The target is a DUF4265 domain-containing protein from Acinetobacter bereziniae. Its binding site spans several strands and neighbouring loops, where aromatic and aliphatic side chains lie among charged ones.

Target sequence: MEKGVERIIIPYYNVENILSKEIVFGKKINDNKYAIENIPLYVDNLALGDVLLVERLDDGKLYFEDLIEKSENSTVRIIFFKYDEVFVQKILKEIEGFGVSWVGFEGGSYFSMNIKKELNYKPIRDFLATYSSIVDYEESCLSDKHRNDLLLI

The starting binder, a 63-residue miniprotein with three helices: MSKFEPGESIQLAKAARAILKNYYGDEDEEEEEEKEFTPKEQAILDRVLELFGPPMIEWLKSQ

Backbone model:
């Protein structure tokens, strides 16, 4: 593990009020502040580069306390209703063509995307909406900048 | 698509994942006496099965 990069435990309640947790990697800014270094897969309302307030508990592990600085990157997730390797690869390649990065598992139907703040989100959203009958998308964390992209022509 | 707003099926799949991980995914404990899924949990799993088919359930167990 690189120096200054640690695992951060993020407990959260999902939409069905089931307690869950996700572990992200954070790069140390100081003892209480870490910047997210990976694309979050499951937790809502967090994005790559967000600065988190954390607390080290008696078990020696770091726990998420609060979001203190937004990176203005966005997190959007996609899921394919049917797995079709050719189609999945086609869609992922077009997504990469927008400059979007993603994480997921080979052979899986679920992917989490990072949309850098510099990118115009409107054409990306339009692309996803075109395929909405076979690919669902979740705007897990939209920055104010990317929300504004949707409101402008 | 016609049954869901954008993102609702992902929220449902994530709920199913949490249910399955709580039921199967604790590597460090001895197997407890097996318990039935609650009616709410079963309804969520049934909806995921209807939307995505059996391979999705197996994939979510592994995540």
């Amino acid at each position: 593990m690189e120096k200054g990069v640690e695992r951060i435990i993020i407990p959260y309640y999902n939409v069905e009020n089931i307690l869950s947790k996700e572990i992200v990697f954070g790069k140390k800014i100081n003892d209480n502040k870490y910047a997210i270094e990976n694309i979050p897969l499951y937790v809502d309302n967090l994005a790559l580069g967000d600065v988190l307030l954390v607390e080290r508990l008696d078990d020696g592990k770091l726990y998420f306390e609060d979001l203190i600085e937004k990176s203005e990157n966005s997190t959007v997730r996609i899921i394919f209703f049917k797995y079709d390797e050719v189609f999945v690869q086609k869609i992922l390649k077009e997504i990469e063509g927008f400059g979007v990065s993603w994480v997921g598992f080979e052979g899986g139907s679920y992917f989490s995307m990072n949309i850098k703040k510099e990118l115009n989100y409107k054409p990306i959203r339009d692309f996803l909406a075109t395929y909405s009958s076979i690919v669902d998308y979740e705007e897990s964390c939209l920055s104010d900048k990317h929300r504004n992209d949707l409101l402008l022509i | 698509m016609s049954k869901f707003e954008p993102g609702e099926s992902i929220q449902l799949a994530k709920a199913a994942r949490a249910i399955l991980k709580n039921y199967y995914g604790d590597e460090d404990e001895e197997e407890e006496e097996e318990k039935e899924f609650t009616p709410k949990e079963q309804a969520i799993l049934d909806r995921v099965l209807e939307l995505f088919g059996p391979p999705m359930i197996e994939w979510l167990k592994s995540q």

All structures here are computed, and each effect reflects how favorably a modelled interface is judged, with nothing measured.

In the starting model, the binder's first helix lays Ile10 against target residues Arg77, Ile78, Ile79, Tyr137 and Glu138, while the preceding loop hydrogen bonds to target Asp136 and Tyr137. The second helix reaches target Glu16 and Phe81, and the third reaches target Phe105. Each candidate is made from the current lead, the best design so far, and compared with it.

Is alanine in place of Arg17, in the binder's first helix, affinity-enhancing, affinity-reducing or neutral?

Prediction: Strongly affinity-reducing. Arginine rests against target Tyr42, and with alanine the binder cannot be placed reliably. A methyl group is presumably too short to reach that ring.

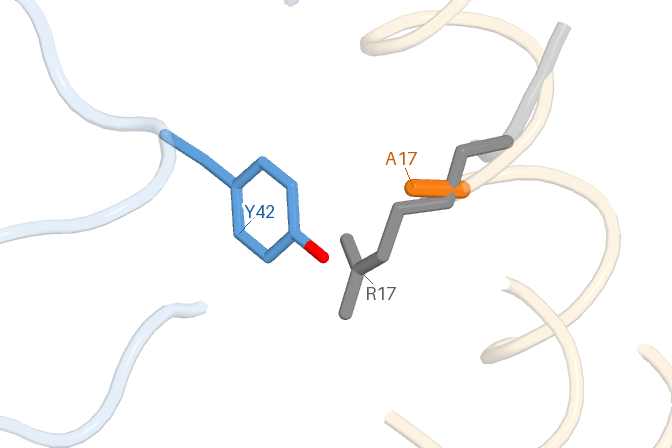
Alanine in place of binder Arg17 near target Tyr42, with the old side chain gray, the new one orange and target residues blue. Only one of the repeated predictions is pictured each time, with dashes for its possible hydrogen bonds; the text goes by what most predictions agree on, which may be fewer bonds.

Does methionine in place of Trp59, in the binder's third helix, improve complementarity?

Prediction: Yes, modelled binding improves. Tryptophan touches target Phe105, Gly108 and Tyr110, whereas methionine settles mainly on Phe105. Binder Lys14 leaves target Tyr110, and the backbone of binder Glu8 gains a hydrogen bond to target Asp136. A slimmer, flexible side chain may let the binder seat better. This candidate becomes the current lead.

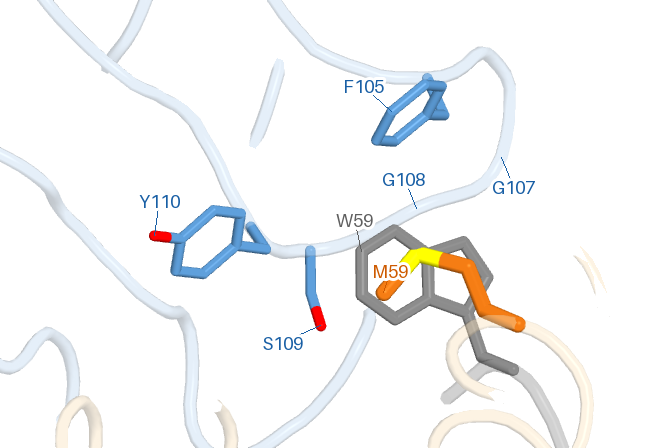
Methionine in place of binder Trp59, with target Phe105, Gly108 and Tyr110.

If the binder carried phenylalanine in place of Arg17, would it bind more strongly?

Prediction: No, binding is expected to weaken greatly. Although a ring could in principle take over the packing against target Tyr42, no dependable complex emerges. Arginine's charge or flexibility may matter as well as its size.

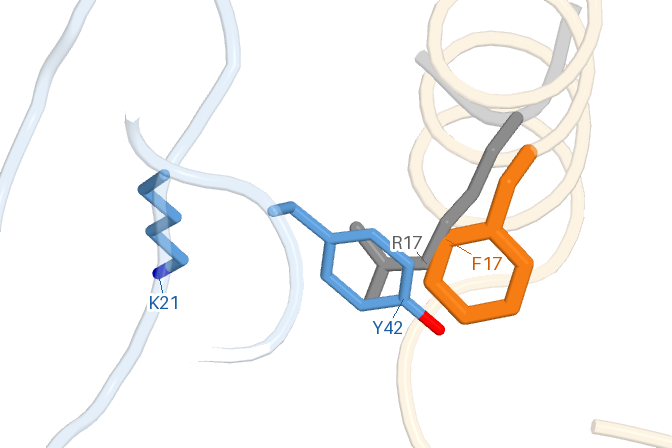
Phenylalanine in place of binder Arg17, with target Lys21 and Tyr42.

Which binds more strongly, the current lead or a candidate with tryptophan in place of Pro6?

Prediction: The current lead, by a wide computed margin. Proline, in the binder's opening loop, lies against target Tyr137, and with tryptophan the binding arrangement is uncertain. The compact, rigid proline probably shapes the adjoining backbone for its hydrogen bonds to the target.

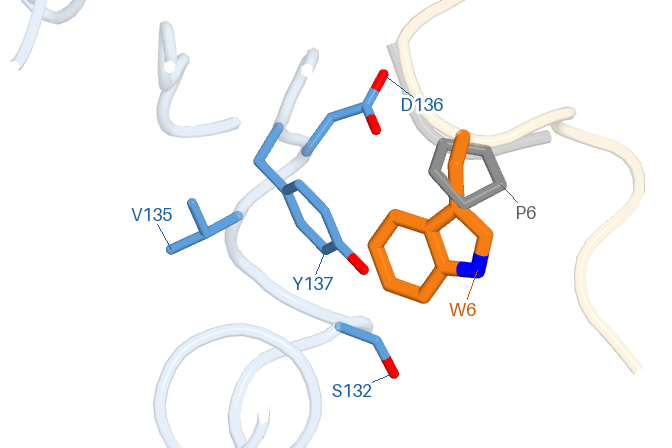
Tryptophan in place of binder Pro6, with target Asp136 and Tyr137.

Would alanine in place of Ile44, in the second helix, be a step backward for the binder?

Prediction: Yes, predicted binding worsens. Isoleucine touches target Glu16, while alanine makes no lasting contact. Binder Lys40 also loses its packing and hydrogen bond with Glu16, and binder Ile19 leaves target Ile18, suggesting that the larger side chain supports this whole edge.

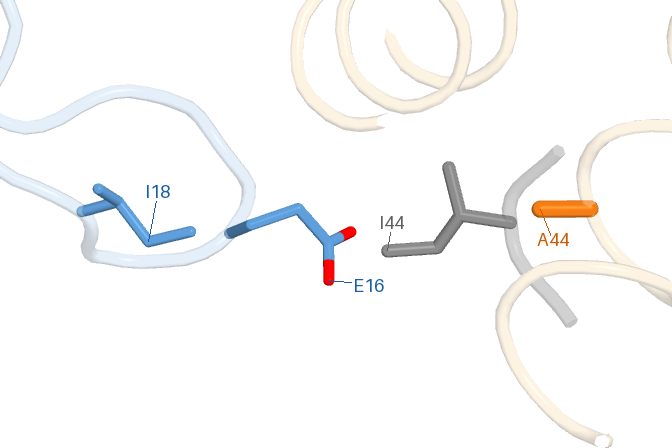
Alanine in place of binder Ile44, with target Glu16 and Ile18.

How should a binder with histidine in place of both Glu5 and Ile10, plus arginine in place of Lys14, be classed for affinity?

Prediction: Strongly affinity-reducing, with no reliable placement on the target. In the current lead, Glu5 only grazes target Asp136, but Ile10 packs across the strands and Lys14 forms salt bridges with target Asp44 and Glu138. A polar ring at position 10 is a plausible cause, though the changes are not separated here.

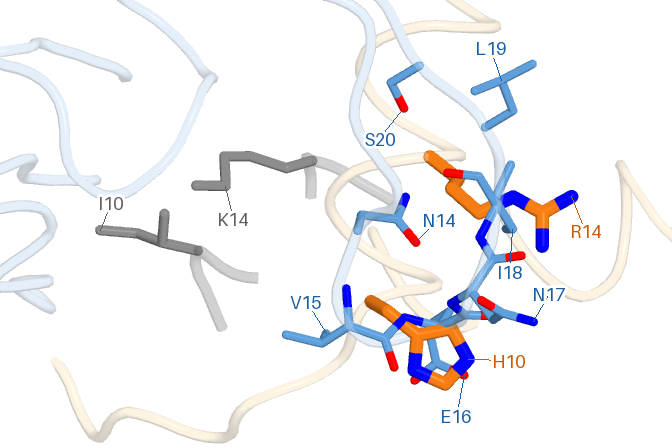
Histidine in place of binder Ile10 and arginine in place of Lys14, overlaid on the earlier design's pose, with target Asn14 through Ser20.

Does glutamate in place of Gln63, at the binder's C-terminus, make a better interface?

Prediction: No, computed binding worsens. Glutamate keeps glutamine's contact with target Phe105 and adds target Tyr42, while binder Lys40 loses its hydrogen bond to the backbone of target Glu16. Holding a negative charge against aromatic rings may cost more than the added packing returns.

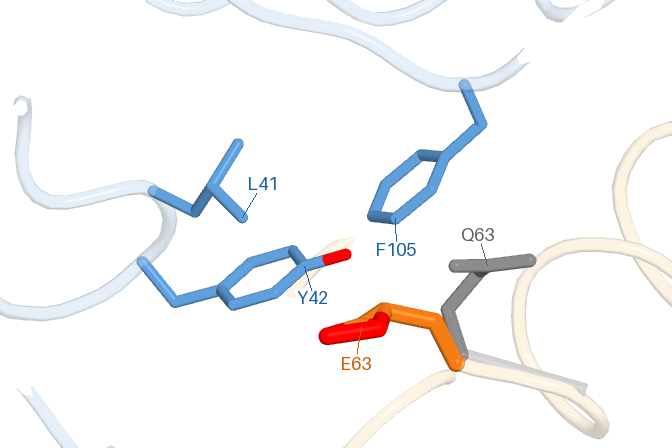
Glutamate in place of binder Gln63, with target Leu41, Tyr42 and Phe105.

With arginine in place of Lys40, in its second helix, would the binder hold the target more tightly?

Prediction: Yes, binding is expected to strengthen. Arginine keeps the salt bridge to target Glu16 but gives up lysine's packing and hydrogen bond there. The first helix's contacts shift too: binder Ala18 meets target Asn14 and Glu16, binder Lys14 moves from target Tyr42 to Val15, and binder Gln11 leaves that valine. The gain could come from the broad guanidinium group pairing with the carboxylate, or from this resettling. The change is carried forward.

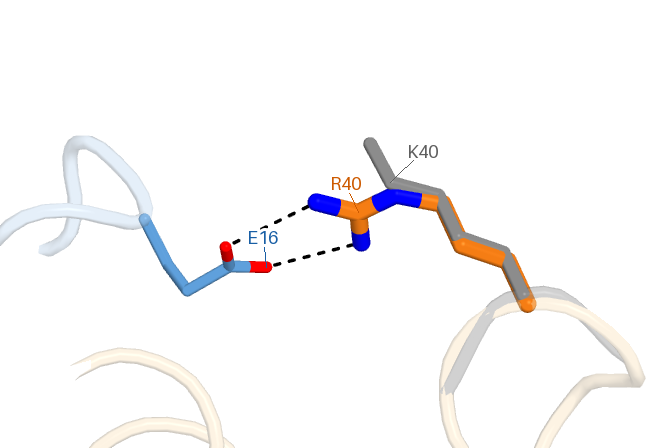
Arginine in place of binder Lys40 beside target Glu16, with the earlier binder overlaid on the candidate's pose.

How does valine in place of binder Ile10 rank against the current lead?

Prediction: The current lead appears far stronger. Valine keeps most of isoleucine's partners, losing target Tyr137 and picking up Tyr110 and Asp136, while binder Ser9 loses its side-chain hydrogen bond to Asp136. The helix may shift to make up for the missing carbon, disturbing the fit nearby.

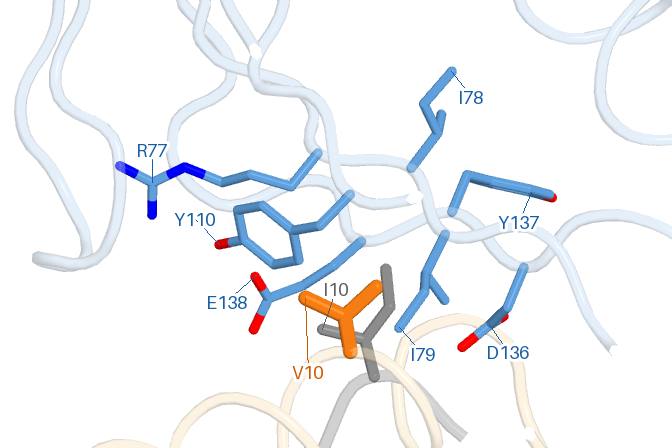
Valine in place of binder Ile10, with target Arg77, Ile79, Asp136 and Tyr137.

Would proline in place of Met1, valine in place of Ile10 and phenylalanine in place of Arg17 set the binder back?

Prediction: Yes, modelled binding worsens sharply, and the complex is poorly defined. Binder Met1 has no stable target contact in the current lead. The other changes have each been damaging alone, and proline at the terminus does not rescue them.

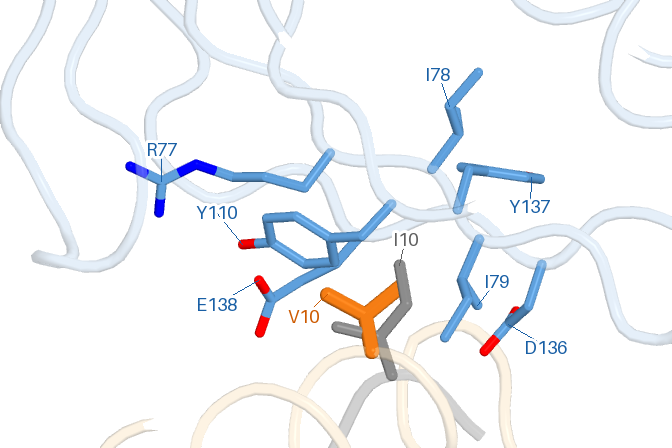
Valine in place of binder Ile10, one of this candidate's changes, with target Ile79, Tyr110 and Glu138.

Does aspartate in place of Leu51, in the binder's second helix, enhance affinity, reduce it or leave it alone?

Prediction: It greatly reduces computed affinity. The backbone hydrogen bond with target Lys82 survives, but leucine's packing against target Phe81 disappears, and binder Ile10 exchanges target Tyr137 for Tyr110. A short, charged side chain is probably a poor cover for the nonpolar Phe81 ring.

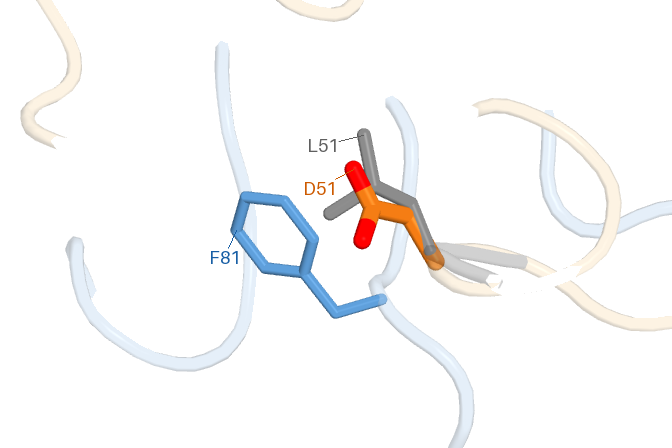
Aspartate in place of binder Leu51, with target Phe81.

Now that the binder carries Arg40, does phenylalanine in place of Arg17 improve complementarity?

Prediction: No, predicted binding is much worse. This time the ring does lie against target Tyr42, as arginine does, but binder Leu51 leaves target Phe81 and binder Met56 leaves target Ser109. Simply touching Tyr42 seems insufficient.

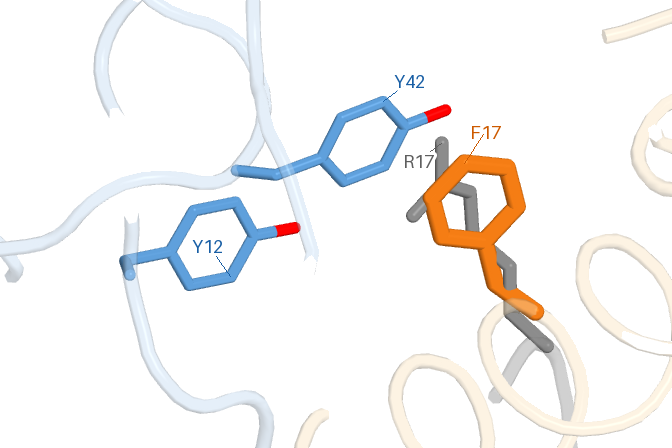
Phenylalanine in place of binder Arg17, with target Tyr12 and Tyr42.

Would binding get stronger with tyrosine in place of binder Arg17?

Prediction: No, it is expected to weaken greatly. Arginine's contact with target Tyr42 gives way to an uncertain complex, so adding a hydroxyl does not redeem the ring. With alanine, phenylalanine and tyrosine all faring badly, the position appears to favor a long, flexible, positive side chain.

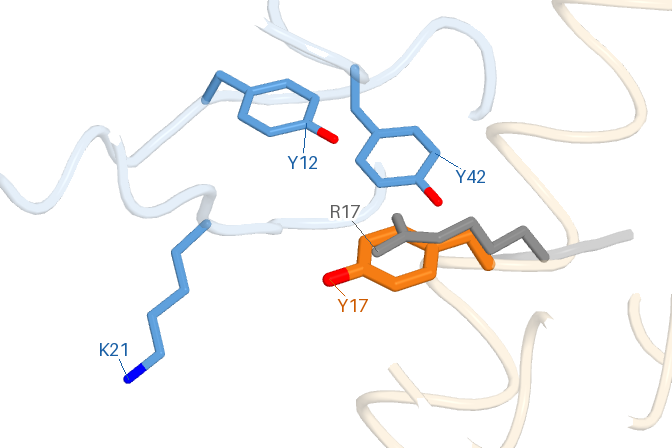
Tyrosine in place of binder Arg17, with target Tyr12, Lys21 and Tyr42.

Which is the stronger binder, a candidate with arginine in place of Lys14 in the first helix, or the current lead?

Prediction: The current lead, by a large modelled margin. Like lysine, arginine touches target Val15, pairs with Glu138 and sits near the positive Arg77. It loses the salt bridge to target Asp44 and gains a hydrogen bond to target Tyr110. A bulkier positive group may be harder to accommodate beside Arg77.

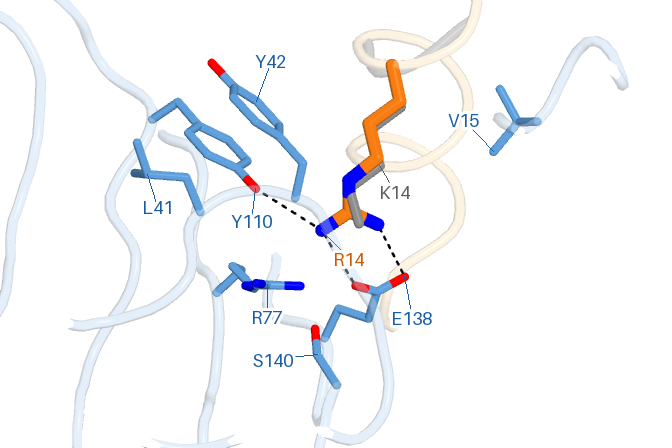
Arginine in place of binder Lys14, with target Val15, Arg77, Tyr110 and Glu138.

Is alanine in place of Gly53, in the loop between the binder's second and third helices, a step backward?

Prediction: Yes, a large one for computed binding. Either residue only brushes target Lys82, so direct contact does not explain it. Binder Ile10 gains a backbone hydrogen bond to target Asp136, but binder Leu51 comes off target Phe81. The turn may need a backbone shape that glycine adopts more easily.

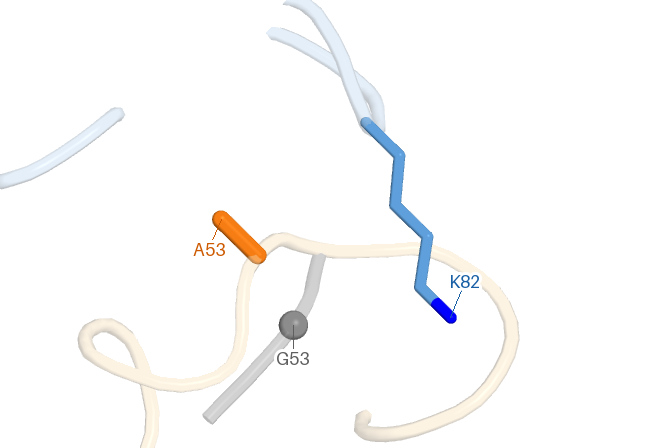
Alanine in place of binder Gly53, with target Lys82.

Is isoleucine in place of each of binder Pro6, Gln11 and Ala13 affinity-enhancing, affinity-reducing or neutral?

Prediction: Strongly affinity-reducing. Binder Ile6 still meets target Tyr137, and Ile13 packs against target Ile79, which alanine hardly reaches. However, binder Ile11 cannot make glutamine's hydrogen bond to target Glu138, and binder Ala18 leaves target Asn14 and Glu16. The lost hydrogen bond or a looser opening loop could be responsible, but no single change can be blamed.

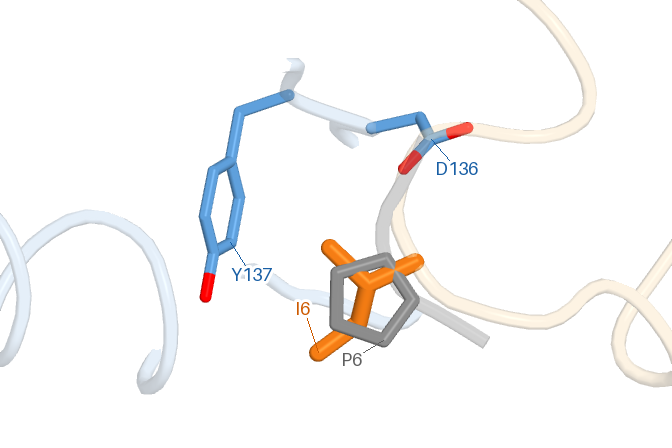
Isoleucine in place of binder Pro6, with target Asp136 and Tyr137.

Does methionine in place of Ala18, in the binder's first helix, fit the target better?

Prediction: No, modelled binding worsens greatly. Alanine sits against target Asn14 and Glu16, and with methionine no trustworthy arrangement is found. Where a methyl group already touches the target, a long side chain probably has too little room.

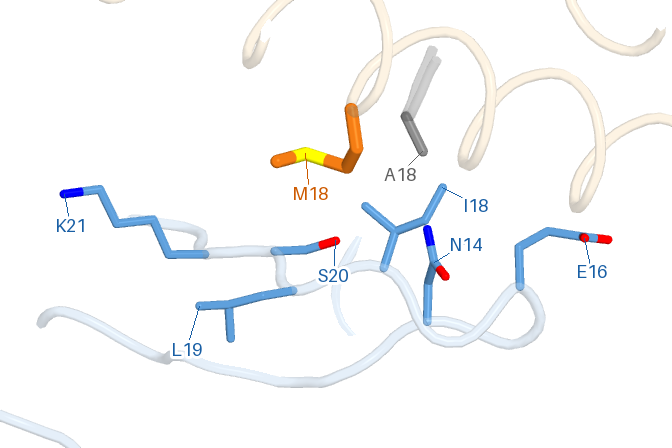
Methionine in place of binder Ala18, with target Asn14, Glu16 and Ile18.

If the binder carried phenylalanine in place of Lys14, lysine in place of Ala15 and leucine in place of Met56, would binding strengthen?

Prediction: Yes, it is expected to strengthen. Phenylalanine gives up the salt bridges to target Asp44 and Glu138, but packs among target Val15, Tyr42, Arg77 and Tyr110 and removes a positive charge from beside Arg77. Binder Lys15 keeps alanine's contact with target Glu16 and adds Val15. In the third helix, Leu56 stays on target Ile79 and lets go of Ser109. Aromatic packing may suit the pocket around position 14 better than a charge does, although the credit belongs to the changes as a set. All three enter the current lead.

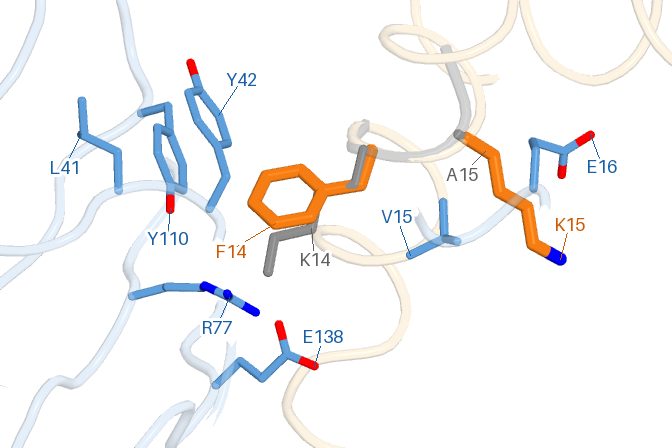
Phenylalanine in place of binder Lys14 and lysine in place of Ala15, with target Val15, Glu16, Tyr42, Arg77 and Tyr110.

Would the binder lose ground with phenylalanine in place of Glu8, at the start of its first helix?

Prediction: Yes, computed binding falls steeply, and the binder's position becomes uncertain. Glutamate bonds to target Asp136 through its backbone, which phenylalanine also has, so that contact does not explain the result. A bulky ring might disturb how the helix begins.

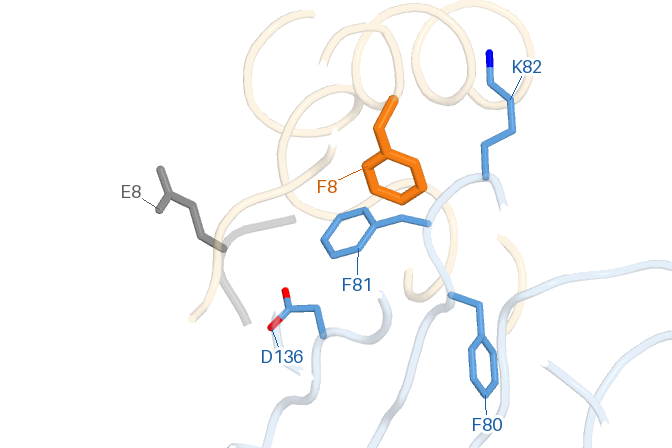
Phenylalanine in place of binder Glu8, overlaid on the earlier design's pose, with target Phe80, Phe81, Lys82 and Asp136.

The best design overall carries Phe14, Lys15, Arg40, Leu56 and Met59. Its interface is modelled with confidence, and it is predicted to bind far better than the starting binder.

Final sequence: MSKFEPGESIQLAFKARAILKNYYGDEDEEEEEEKEFTPREQAILDRVLELFGPPLIEMLKSQ

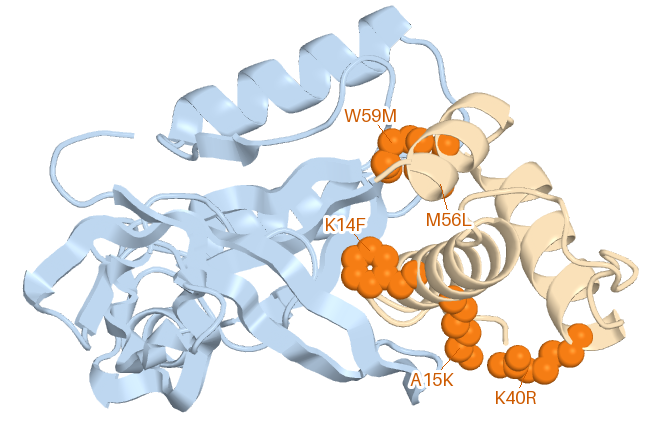
The final complex, with the target pale blue, the binder pale orange and side chains that differ from the start as orange spheres.

The predictions favor a binder anchored on the target's strands by Ile10, with Pro6 against target Tyr137, the backbone of positions 7 to 9 bonded to target Asp136, and polar Gln11 meeting target Glu138. Farther along the first helix, they favor arginine at 17 against target Tyr42 and a small residue at 18. Phenylalanine at 14 is favored in company with lysine at 15 and leucine at 56. Target Glu16 is best served by binder Arg40 with Ile44 nearby, target Phe81 by nonpolar binder Leu51 and Phe52 followed by Gly53, and target Phe105 by flexible binder Met59.

On the binder, the predictions argue against shortening Ile10 or Ile44, enlarging Ala18 or Gly53, placing aromatic rings at 6, 8 or 17, and introducing acids at 51 or 63. Even a conservative change depends on its surroundings: arginine in place of lysine improves modelled binding at position 40, facing a target glutamate, and greatly weakens it at position 14, beside a target arginine.